# Residue replacements in a nanobody against a CDC48 N-terminal subdomain protein

The target, a CDC48 N-terminal subdomain-containing protein from Thermoprotei: MSEERSEEELPKLSIKDMLKVVPPPHLLKEGKSKKILEKRVKITYSDDIKEGHILIHPRLAEMLNIKDQLEISVKGRKRIFKAVLNDQIPEEEIRGNSQELIRYGIANNSIVVVRKHE

The starting binder, a 122-residue nanobody: QVQLVESGGGLVQAGASLRLSCAASGSIFSFSDYGMGWYRQAPGKQRELVAAIKGYRGETNYADSVKGRFTISRDRAKNMVYLQMNSLKPEDTAVYYCNFKSDYLPGGGESWGQGTQVTVSS

The two are predicted to dock like this:
């Protein structure tokens, strides 16, 4: 009985894995690090970053395989930004310069599609 | 803007070690994706990169002349960067400057400290 990721933390057999309360109705997939091509996320305005840049959580960037640049698609228009990693924002939220996003017609707190540029 | 204060310099003999510290402060230091590093300038010479640590993951870069002897590290929670200098040589004598760089901050994103002297006698 034993799960090896053991010294770190997670539960093992002599430890009852008590978290069957997971509401997600689907089965657990073993930790395959599968990347995704795009994701719908909330975008919000920020005055703490200059134009041409988008704040993105490191975990979301890793999932989308974003290393340098990302694309935001809204209503069929694509715009390219430099990704700036920030682990203090929510994982499914990105942030951009207020004046730039207003100029592009992207509303605060709206949903956009994000993907790797290239 | 980001302000930088270096400390830890001094006079030591060849073969000794020193640890430089650089404290960073400022009102816009909330991002995870920035670079910090150390440059040095000896009398009559150009300022040169010694070591840098940058990006969210903390990738490092070293001048060839210090590889294997110097180690840069970063404590993001305290906004500190350190340079551990081992096996010091007389040619390491210089004023060492801390540098901060970010290309995403409004109003520019590079700052320098005032420097700390390191002198290595033979």
């Amino acid at each position: 009985m034993s799960e090896e990721r053991s010294e770190e933390e997670l539960p093992k057999l002599s430890i009852k894995d008590m978290l069957k309360v997971v509401p997600p109705p689907h089965l657990l997939k073993e930790g395959k690090s599968k990347k995704i091509l795009e994701k719908r996320v909330k975008i919000t305005y920020s005055d703490d970053i200059k134009e041409g840049h988008i704040l993105i959580h490191p975990r979301l960037a890793e999932m989308l395989n974003i290393k340098d640049q990302l694309e935001i698609s809204v209503k069929g228009r694509k715009r390219i930004f430099k990704a700036v990693l920030n682990d203090q924002i929510p994982e499914e939220e990105i942030r951009g310069n207020s004046q730039e996003l207003i100029r592009y017609g992207i509303a605060n707190n709206s949903i956009v599609v994000v993907r790797k540029h290239e | 803007q980001v302000q930088l204060v270096e400390s830890g310099g001094g006079l030591v003999q060849a073969g000794a070690s020193l640890r430089l510290s650089c404290a960073a402060s400022g009102s816009i230091f909330s991002f995870s994706d920035y670079g910090m590093g150390w440059y040095r300038q000896a009398p009559g010479k150009q300022r040169e990169l010694v070591a840098a640590i940058k990006g969210y993951r903390g990738e490092t870069n070293y001048a060839d002349s210090v590889k294997g002897r110097f180690t840069i590290s970063r404590d993001r929670a305290k906004n500190m960067v350190y340079l551990q200098m081992n096996s010091l040589k007389p040619e390491d004598t210089a004023v060492y400057y801390c540098n901060f760089k970010s290309d995403y901050l409004p109003g520019g994103g590079e700052s320098w400290g005032q420097g700390t002297q390191v002198t290595v006698s033979s």

The site comprised the target's loop from Asp47 to Lys50, strand residues including His53, Leu55, Lys82, Val84 and Leu85, the loop from Asn86 to Gln88, and helical Pro58. Numbering is sequential along each chain and follows no antibody scheme. All structures and binding effects described here were computed rather than measured.

## 1. D33N and S102L

Binder Asp33, in CDR1, lay against target Leu85 and hydrogen-bonded to its backbone; Ser102, in CDR3, had no stable contact. Following D33N and S102L, the complex showed impaired predicted binding relative to the starting binder, which remained the current lead. No reliable pose emerged to separate the effects of lost charge and added bulk.

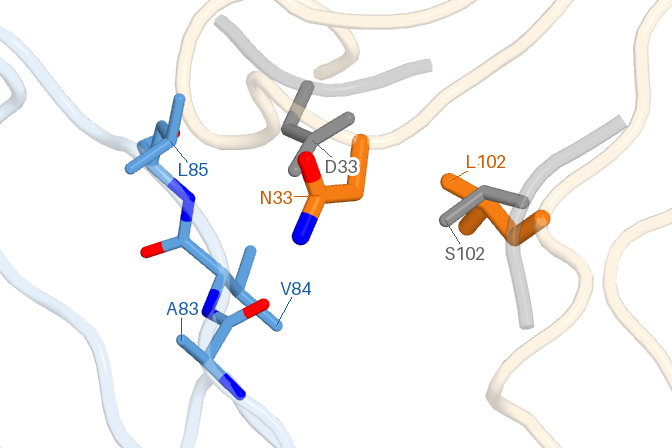
D33N and S102L overlaid on the earlier pose near target Val84 and Leu85, with old side chains gray, new ones orange and target residues blue. In every panel, a dashed line is a polar contact in that particular model; a bond that most other predictions lack is treated as absent in the text.

## 2. D103W, Y104Q and P106L

In CDR3, Asp103 and Tyr104 hydrogen-bonded through their backbones to target Lys50. Tyr104 also touched target His53 and Val84, and Pro106 met target Asp48 and Ile49. The prediction was that recognition would deteriorate should these replacements be made. The binder could not be placed confidently; lost aromatic packing may have contributed.

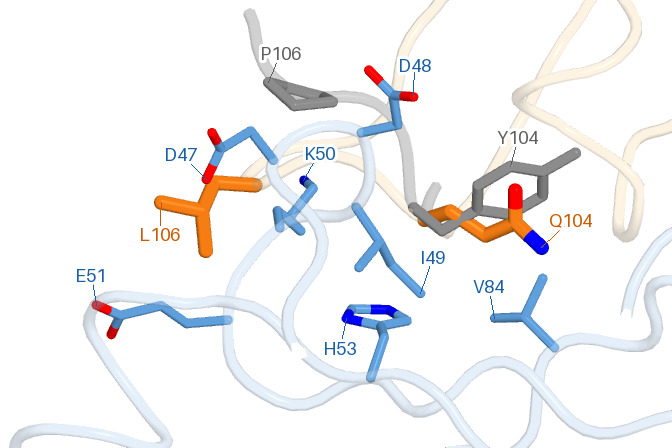
Y104Q and P106L overlaid on the earlier pose near target Asp48, Lys50 and His53.

## 3. S30R, F31D and D33H

In CDR1, Ser30 grazed target Asn86, Phe31 rested on target Asp48 and Leu55, and Asp33 held target Leu85. This set of replacements was predicted to underperform the current lead. Its geometry was uncertain, but a carboxylate replacing Phe31 could have repelled target Asp48.

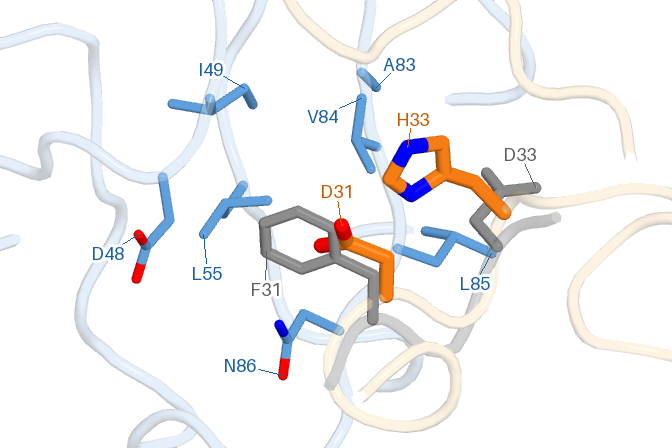
D33H and F31D overlaid on the earlier pose near target Asp48, Leu55 and Leu85.

## 4. S30V, Y56R and Y104L

Tyr56, in CDR2, contacted target Pro58, Leu85 and Asp87; Ser30 brushed target Asn86, and Tyr104 engaged target Lys50, His53 and Val84. In the model, these replacements appeared to leave the nanobody worse at binding. No dependable pose resulted, though removing two aromatic rings plausibly cost packing surface.

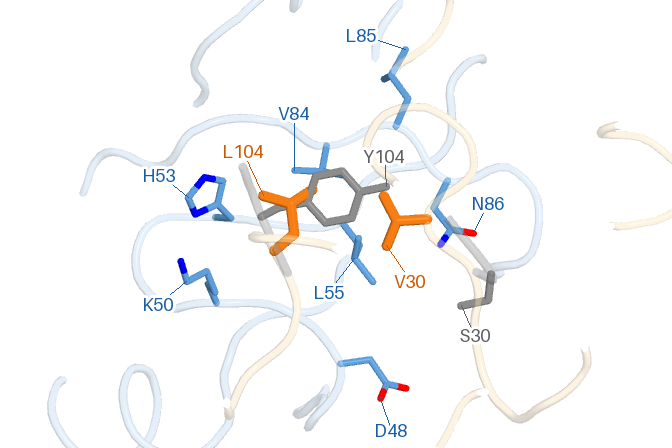
Y104L and S30V near target His53, Val84 and Asn86.

## 5. D33E, R57W and P106L

Binder Asp33 touched target Leu85, Pro106 met target Asp48 and Ile49, and Arg57, in CDR2, lacked a persistent partner. The computed verdict was improved binding, and this design became the current lead.

Glu33 kept the bond to target Leu85's backbone and reached Val84, while Trp57 grazed target Leu85. Leu106 packed against target Asp48, Ile49 and Lys50 and paired with Asp48 backbone to backbone. Unlike proline, leucine has an amide hydrogen to donate, a plausible advantage, although no replacement was isolated.

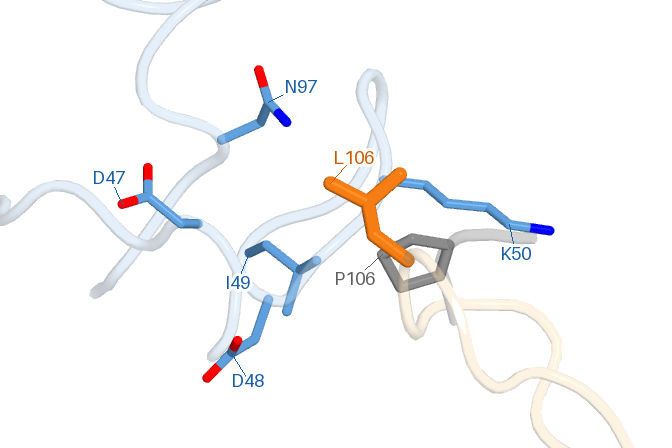
P106L beside target Asp48, Ile49 and Lys50.

## 6. E33N, D103G and L106A

Binder Glu33 engaged target Val84 and Leu85, Asp103 skimmed target Lys50 and His53, and Leu106 covered target Asp48 to Lys50. Following these replacements, the modelled complex showed impaired binding. Its arrangement was unreliable; reduced packing and a more flexible CDR3 were possible causes.

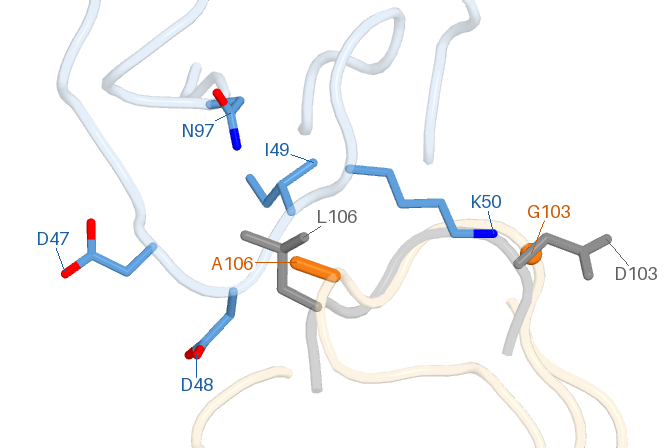
L106A and D103G beside target Asp48, Ile49 and Lys50.

## 7. I53V and Y104W

Ile53, in CDR2, made no lasting contact. Binder Tyr104 lay against target Ile49, His53, Leu55 and Val84 and bonded to the backbone of Lys50. Should both be replaced, recognition was expected to improve, and this design became the current lead.

The pose shifted, yet Trp104 kept the same partners and Val53 gained none, so the contacts did not explain the gain.

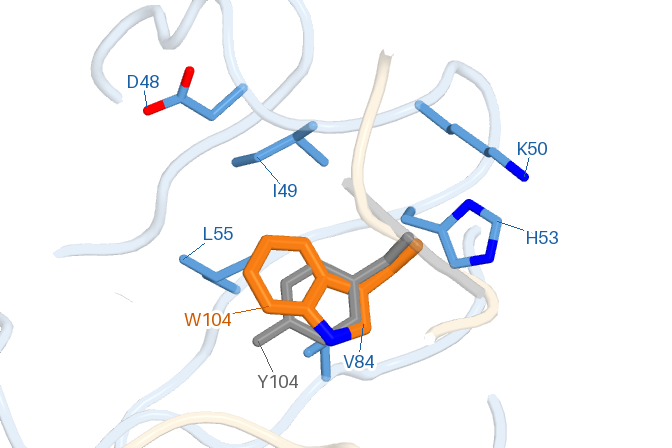
Y104W among target Ile49, His53, Leu55 and Val84.

## 8. I28L, L105E and L106F

Ile28, in CDR1, grazed target Asp48; Leu105, in CDR3, grazed target Asp48 and Lys50; Leu106 gripped that same loop. This set fell far below the current lead in predicted binding and gave no trustworthy pose. Glutamate may have repelled target Asp48, or phenylalanine may have fitted poorly.

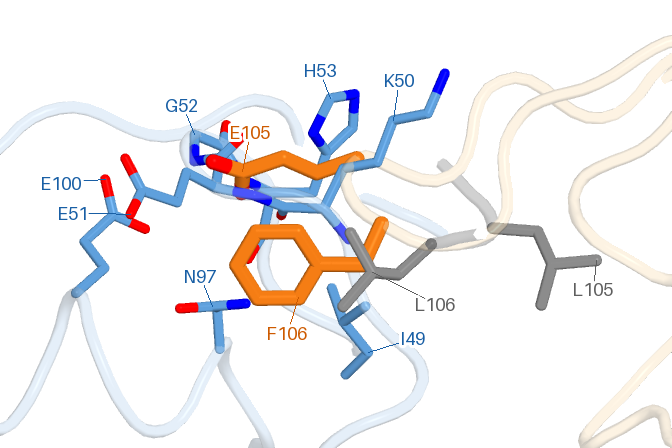
L106F and L105E overlaid on the earlier pose near target Ile49, Lys50 and Glu51.

## 9. S32H and S102K

Ser32, in CDR1, hydrogen-bonded to target Asn86, and Ser102 lightly touched target Lys50. In the model, replacing them appeared to leave the nanobody much worse at binding. Placement was uncertain, but histidine might have crowded the target loop, and lysine might have repelled target Lys50.

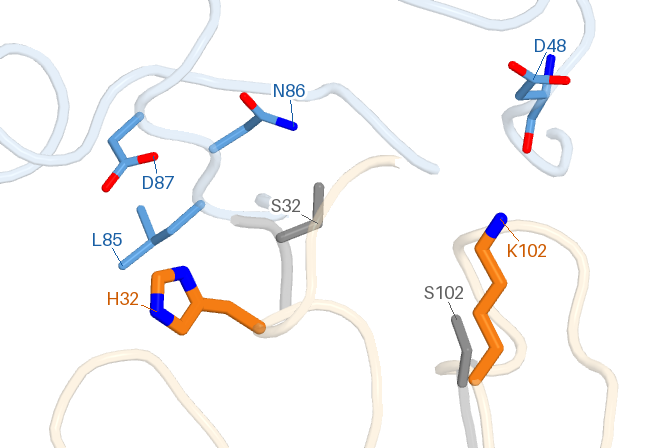
S32H and S102K overlaid on the earlier pose near target Asn86 and Asp87.

## 10. E33G and L106F

Binder Glu33 packed against target Val84 and Leu85, bonding to the latter's backbone, while Leu106 held target Asp48 to Lys50. The computed verdict was greatly worsened binding. No reliable structure emerged, although glycine would have removed side-chain packing and could have loosened CDR1.

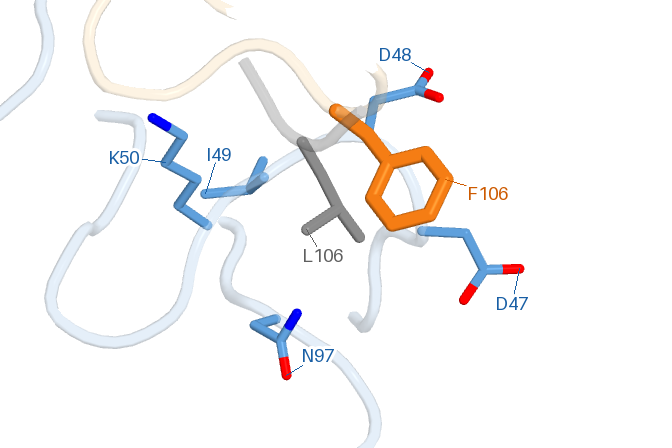
L106F overlaid on the earlier pose near target Asp48, Ile49 and Lys50.

## 11. F31N and L106P

Binder Phe31 now rested on target Gln88, and Leu106 paired with the backbone of target Asp48. Following F31N and L106P, the complex showed severely impaired predicted binding.

Asn31 still touched target Gln88, but Pro106 lost the bond to target Asp48 and the packing against Lys50. In the shifted pose, Trp104 left target Leu55, while Asp103 gained a backbone bond to target Lys50. Proline's missing amide hydrogen probably contributed to the decline.

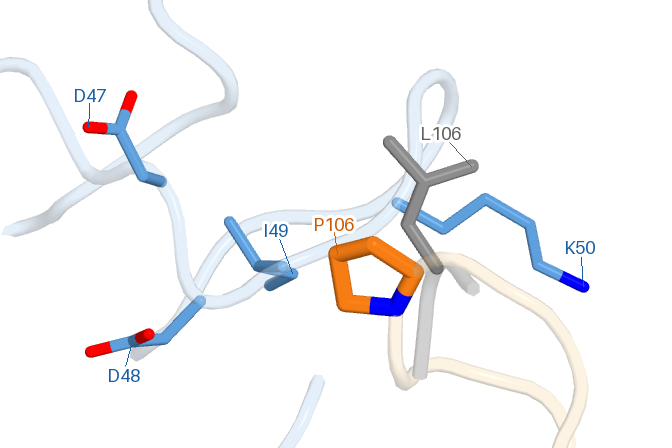
L106P near target Asp48, Ile49 and Lys50, with the old binder overlaid on the new pose.

## 12. F31N and E33M

Binder Phe31 contacted target Gln88, and Glu33 engaged target Val84 and Leu85. Should these replacements be made, recognition was expected to deteriorate sharply. The pose was unresolved, though methionine's side chain would be a poor substitute in hydrogen bonding.

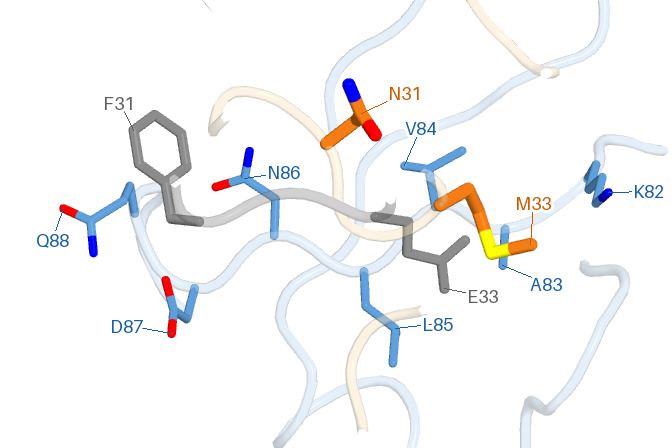
F31N and E33M overlaid on the earlier pose near target Val84, Leu85 and Gln88.

## 13. E33D and W104Y

These replacements restored two starting residues. Binder Glu33 had held target Val84 and Leu85, and Trp104 had covered target Ile49, His53, Leu55 and Val84. The pair was predicted to outperform the current lead by a wide margin and was carried forward.

Asp33 touched only target Val84; Tyr104 gave up target Leu55 but kept the backbone bond to Lys50. As the pose shifted, Phe31 moved from target Gln88 to Asp48 and Ile49, and the backbone of binder Ser30 replaced Ser32 in bonding to target Asn86. The smaller side chains may have let CDR1 settle more favorably.

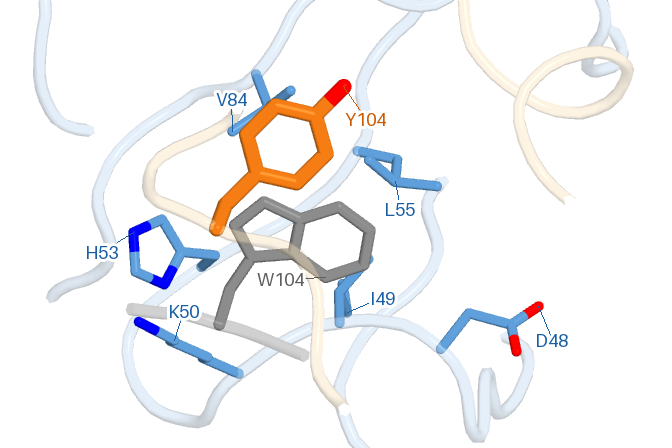
W104Y among target Ile49, Lys50, His53 and Val84.

## 14. L105Y and L106V

Binder Leu105 skimmed target Asp48, Ile49 and Lys50, against which Leu106 packed. In the model, these replacements appeared to leave binding far weaker.

The pose moved, and Tyr105 met target Asp48. Val106 retained the backbone bond, but it, Phe31 and Tyr104 all lost target Ile49, suggesting that covering this hydrophobic residue mattered.

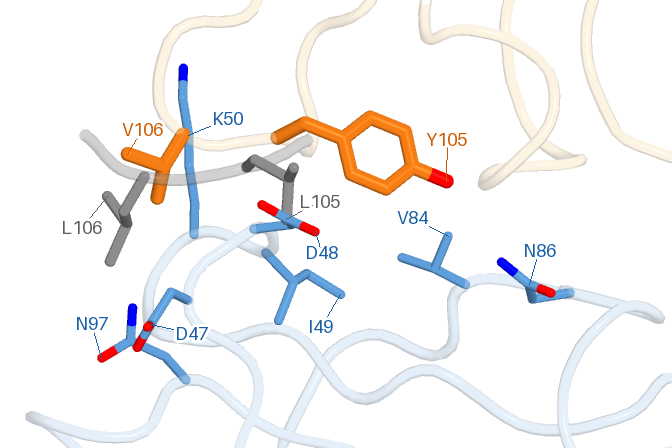
L106V and L105Y beside target Asp48, Ile49 and Lys50.

## 15. F29W, S32P and L105I

In CDR1, Phe29's backbone bonded to target Gln88, while Ser32 touched target Asn86 and hydrogen-bonded to Asp87. Leu105 brushed target Asp48 to Lys50. The computed verdict was much poorer binding.

Neither Trp29 nor Pro32 held a stable contact, and Ile105 remained peripheral. Phe31 lost target Ile49, and Asp33 lost target Val84. Proline, lacking both hydroxyl and amide hydrogen, may have disrupted the attachment of CDR1.

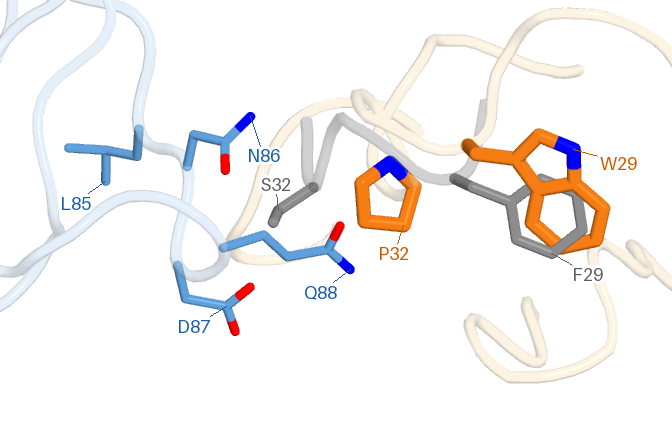
S32P and F29W beside target Asn86, Asp87 and Gln88.

## 16. S32Y and E59L

Binder Ser32 engaged target Asn86 and Asp87; Glu59, in CDR2, had no regular partner. Following these replacements, the modelled complex showed greatly impaired binding.

In an altered pose, Tyr32 bonded to target Gln88 instead, Leu59 reached target Pro24, and Trp57 met target Leu27. Framework Arg76 lost its salt bridge to target Asp87, and the new contacts apparently could not compensate for releasing that aspartate.

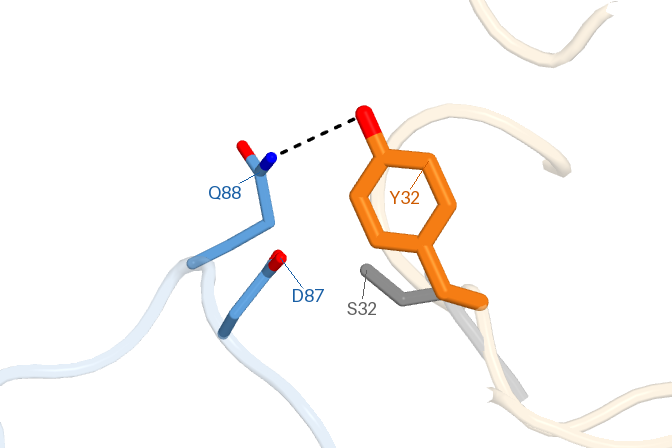
S32Y near target Asp87 and Gln88, with the old binder overlaid on the new pose.

## 17. W57R and L106A

Binder Trp57 lay against target Leu85, and Leu106 spanned target Asp48 to Lys50. Should both be replaced, recognition was predicted to deteriorate greatly.

The pose shifted, and Arg57 found no lasting contact. Ala106 kept the backbone bond but packed only against target Ile49, suggesting that nonpolar surface at one or both positions was needed as well.

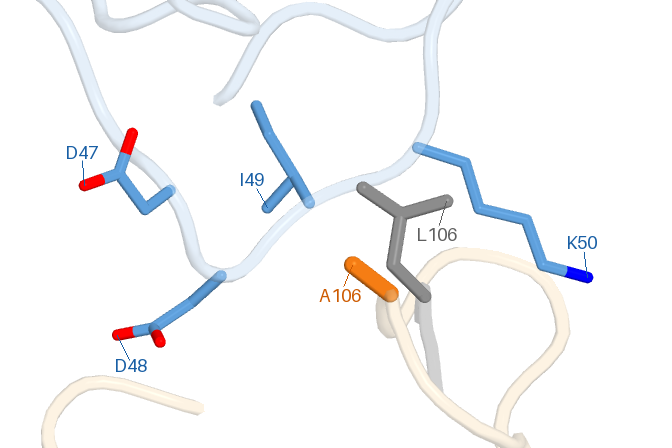
L106A near target Asp48, Ile49 and Lys50, with the old binder overlaid on the new pose.

## The final binder and the target's preferences

The best binder overall was design 13: QVQLVESGGGLVQAGASLRLSCAASGSIFSFSDYGMGWYRQAPGKQRELVAAVKGYWGETNYADSVKGRFTISRDRAKNMVYLQMNSLKPEDTAVYYCNFKSDYLLGGGESWGQGTQVTVSS

It carried I53V, R57W and P106L, had a confidently modelled interface, and was predicted to bind far better than the start. Only I53V separated it from the lower-ranked design 5, so Val53 apparently helped indirectly, without a stable target contact.

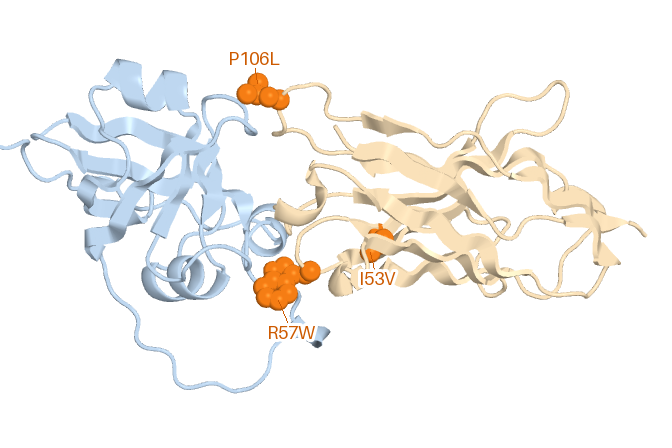
The final complex, with the target pale blue, the binder pale orange and side chains differing from the start as orange spheres.

In CDR3, the predictions favored Leu106, combining a backbone bond to target Asp48 with aliphatic packing, and aromatic Tyr104, covering target Ile49, His53 and Val84 while bonding to the Lys50 backbone. Acidic Asp103 paired with target Lys82.

Elsewhere they favored aromatic Phe31 against target Asp48, Ile49 and Leu55, short acidic Asp33 beside target Val84, and the rings of Tyr56 and Trp57 over target Leu85. Small, polar Ser32 joined binder Tyr56 and Arg76 in holding target Asp87.

Designs with proline, alanine, valine or phenylalanine at binder position 106, bulky residues or proline at 32, or nonacidic residues at 33 all fared worse. The predictions favored avoiding these, although each was tested only alongside other replacements.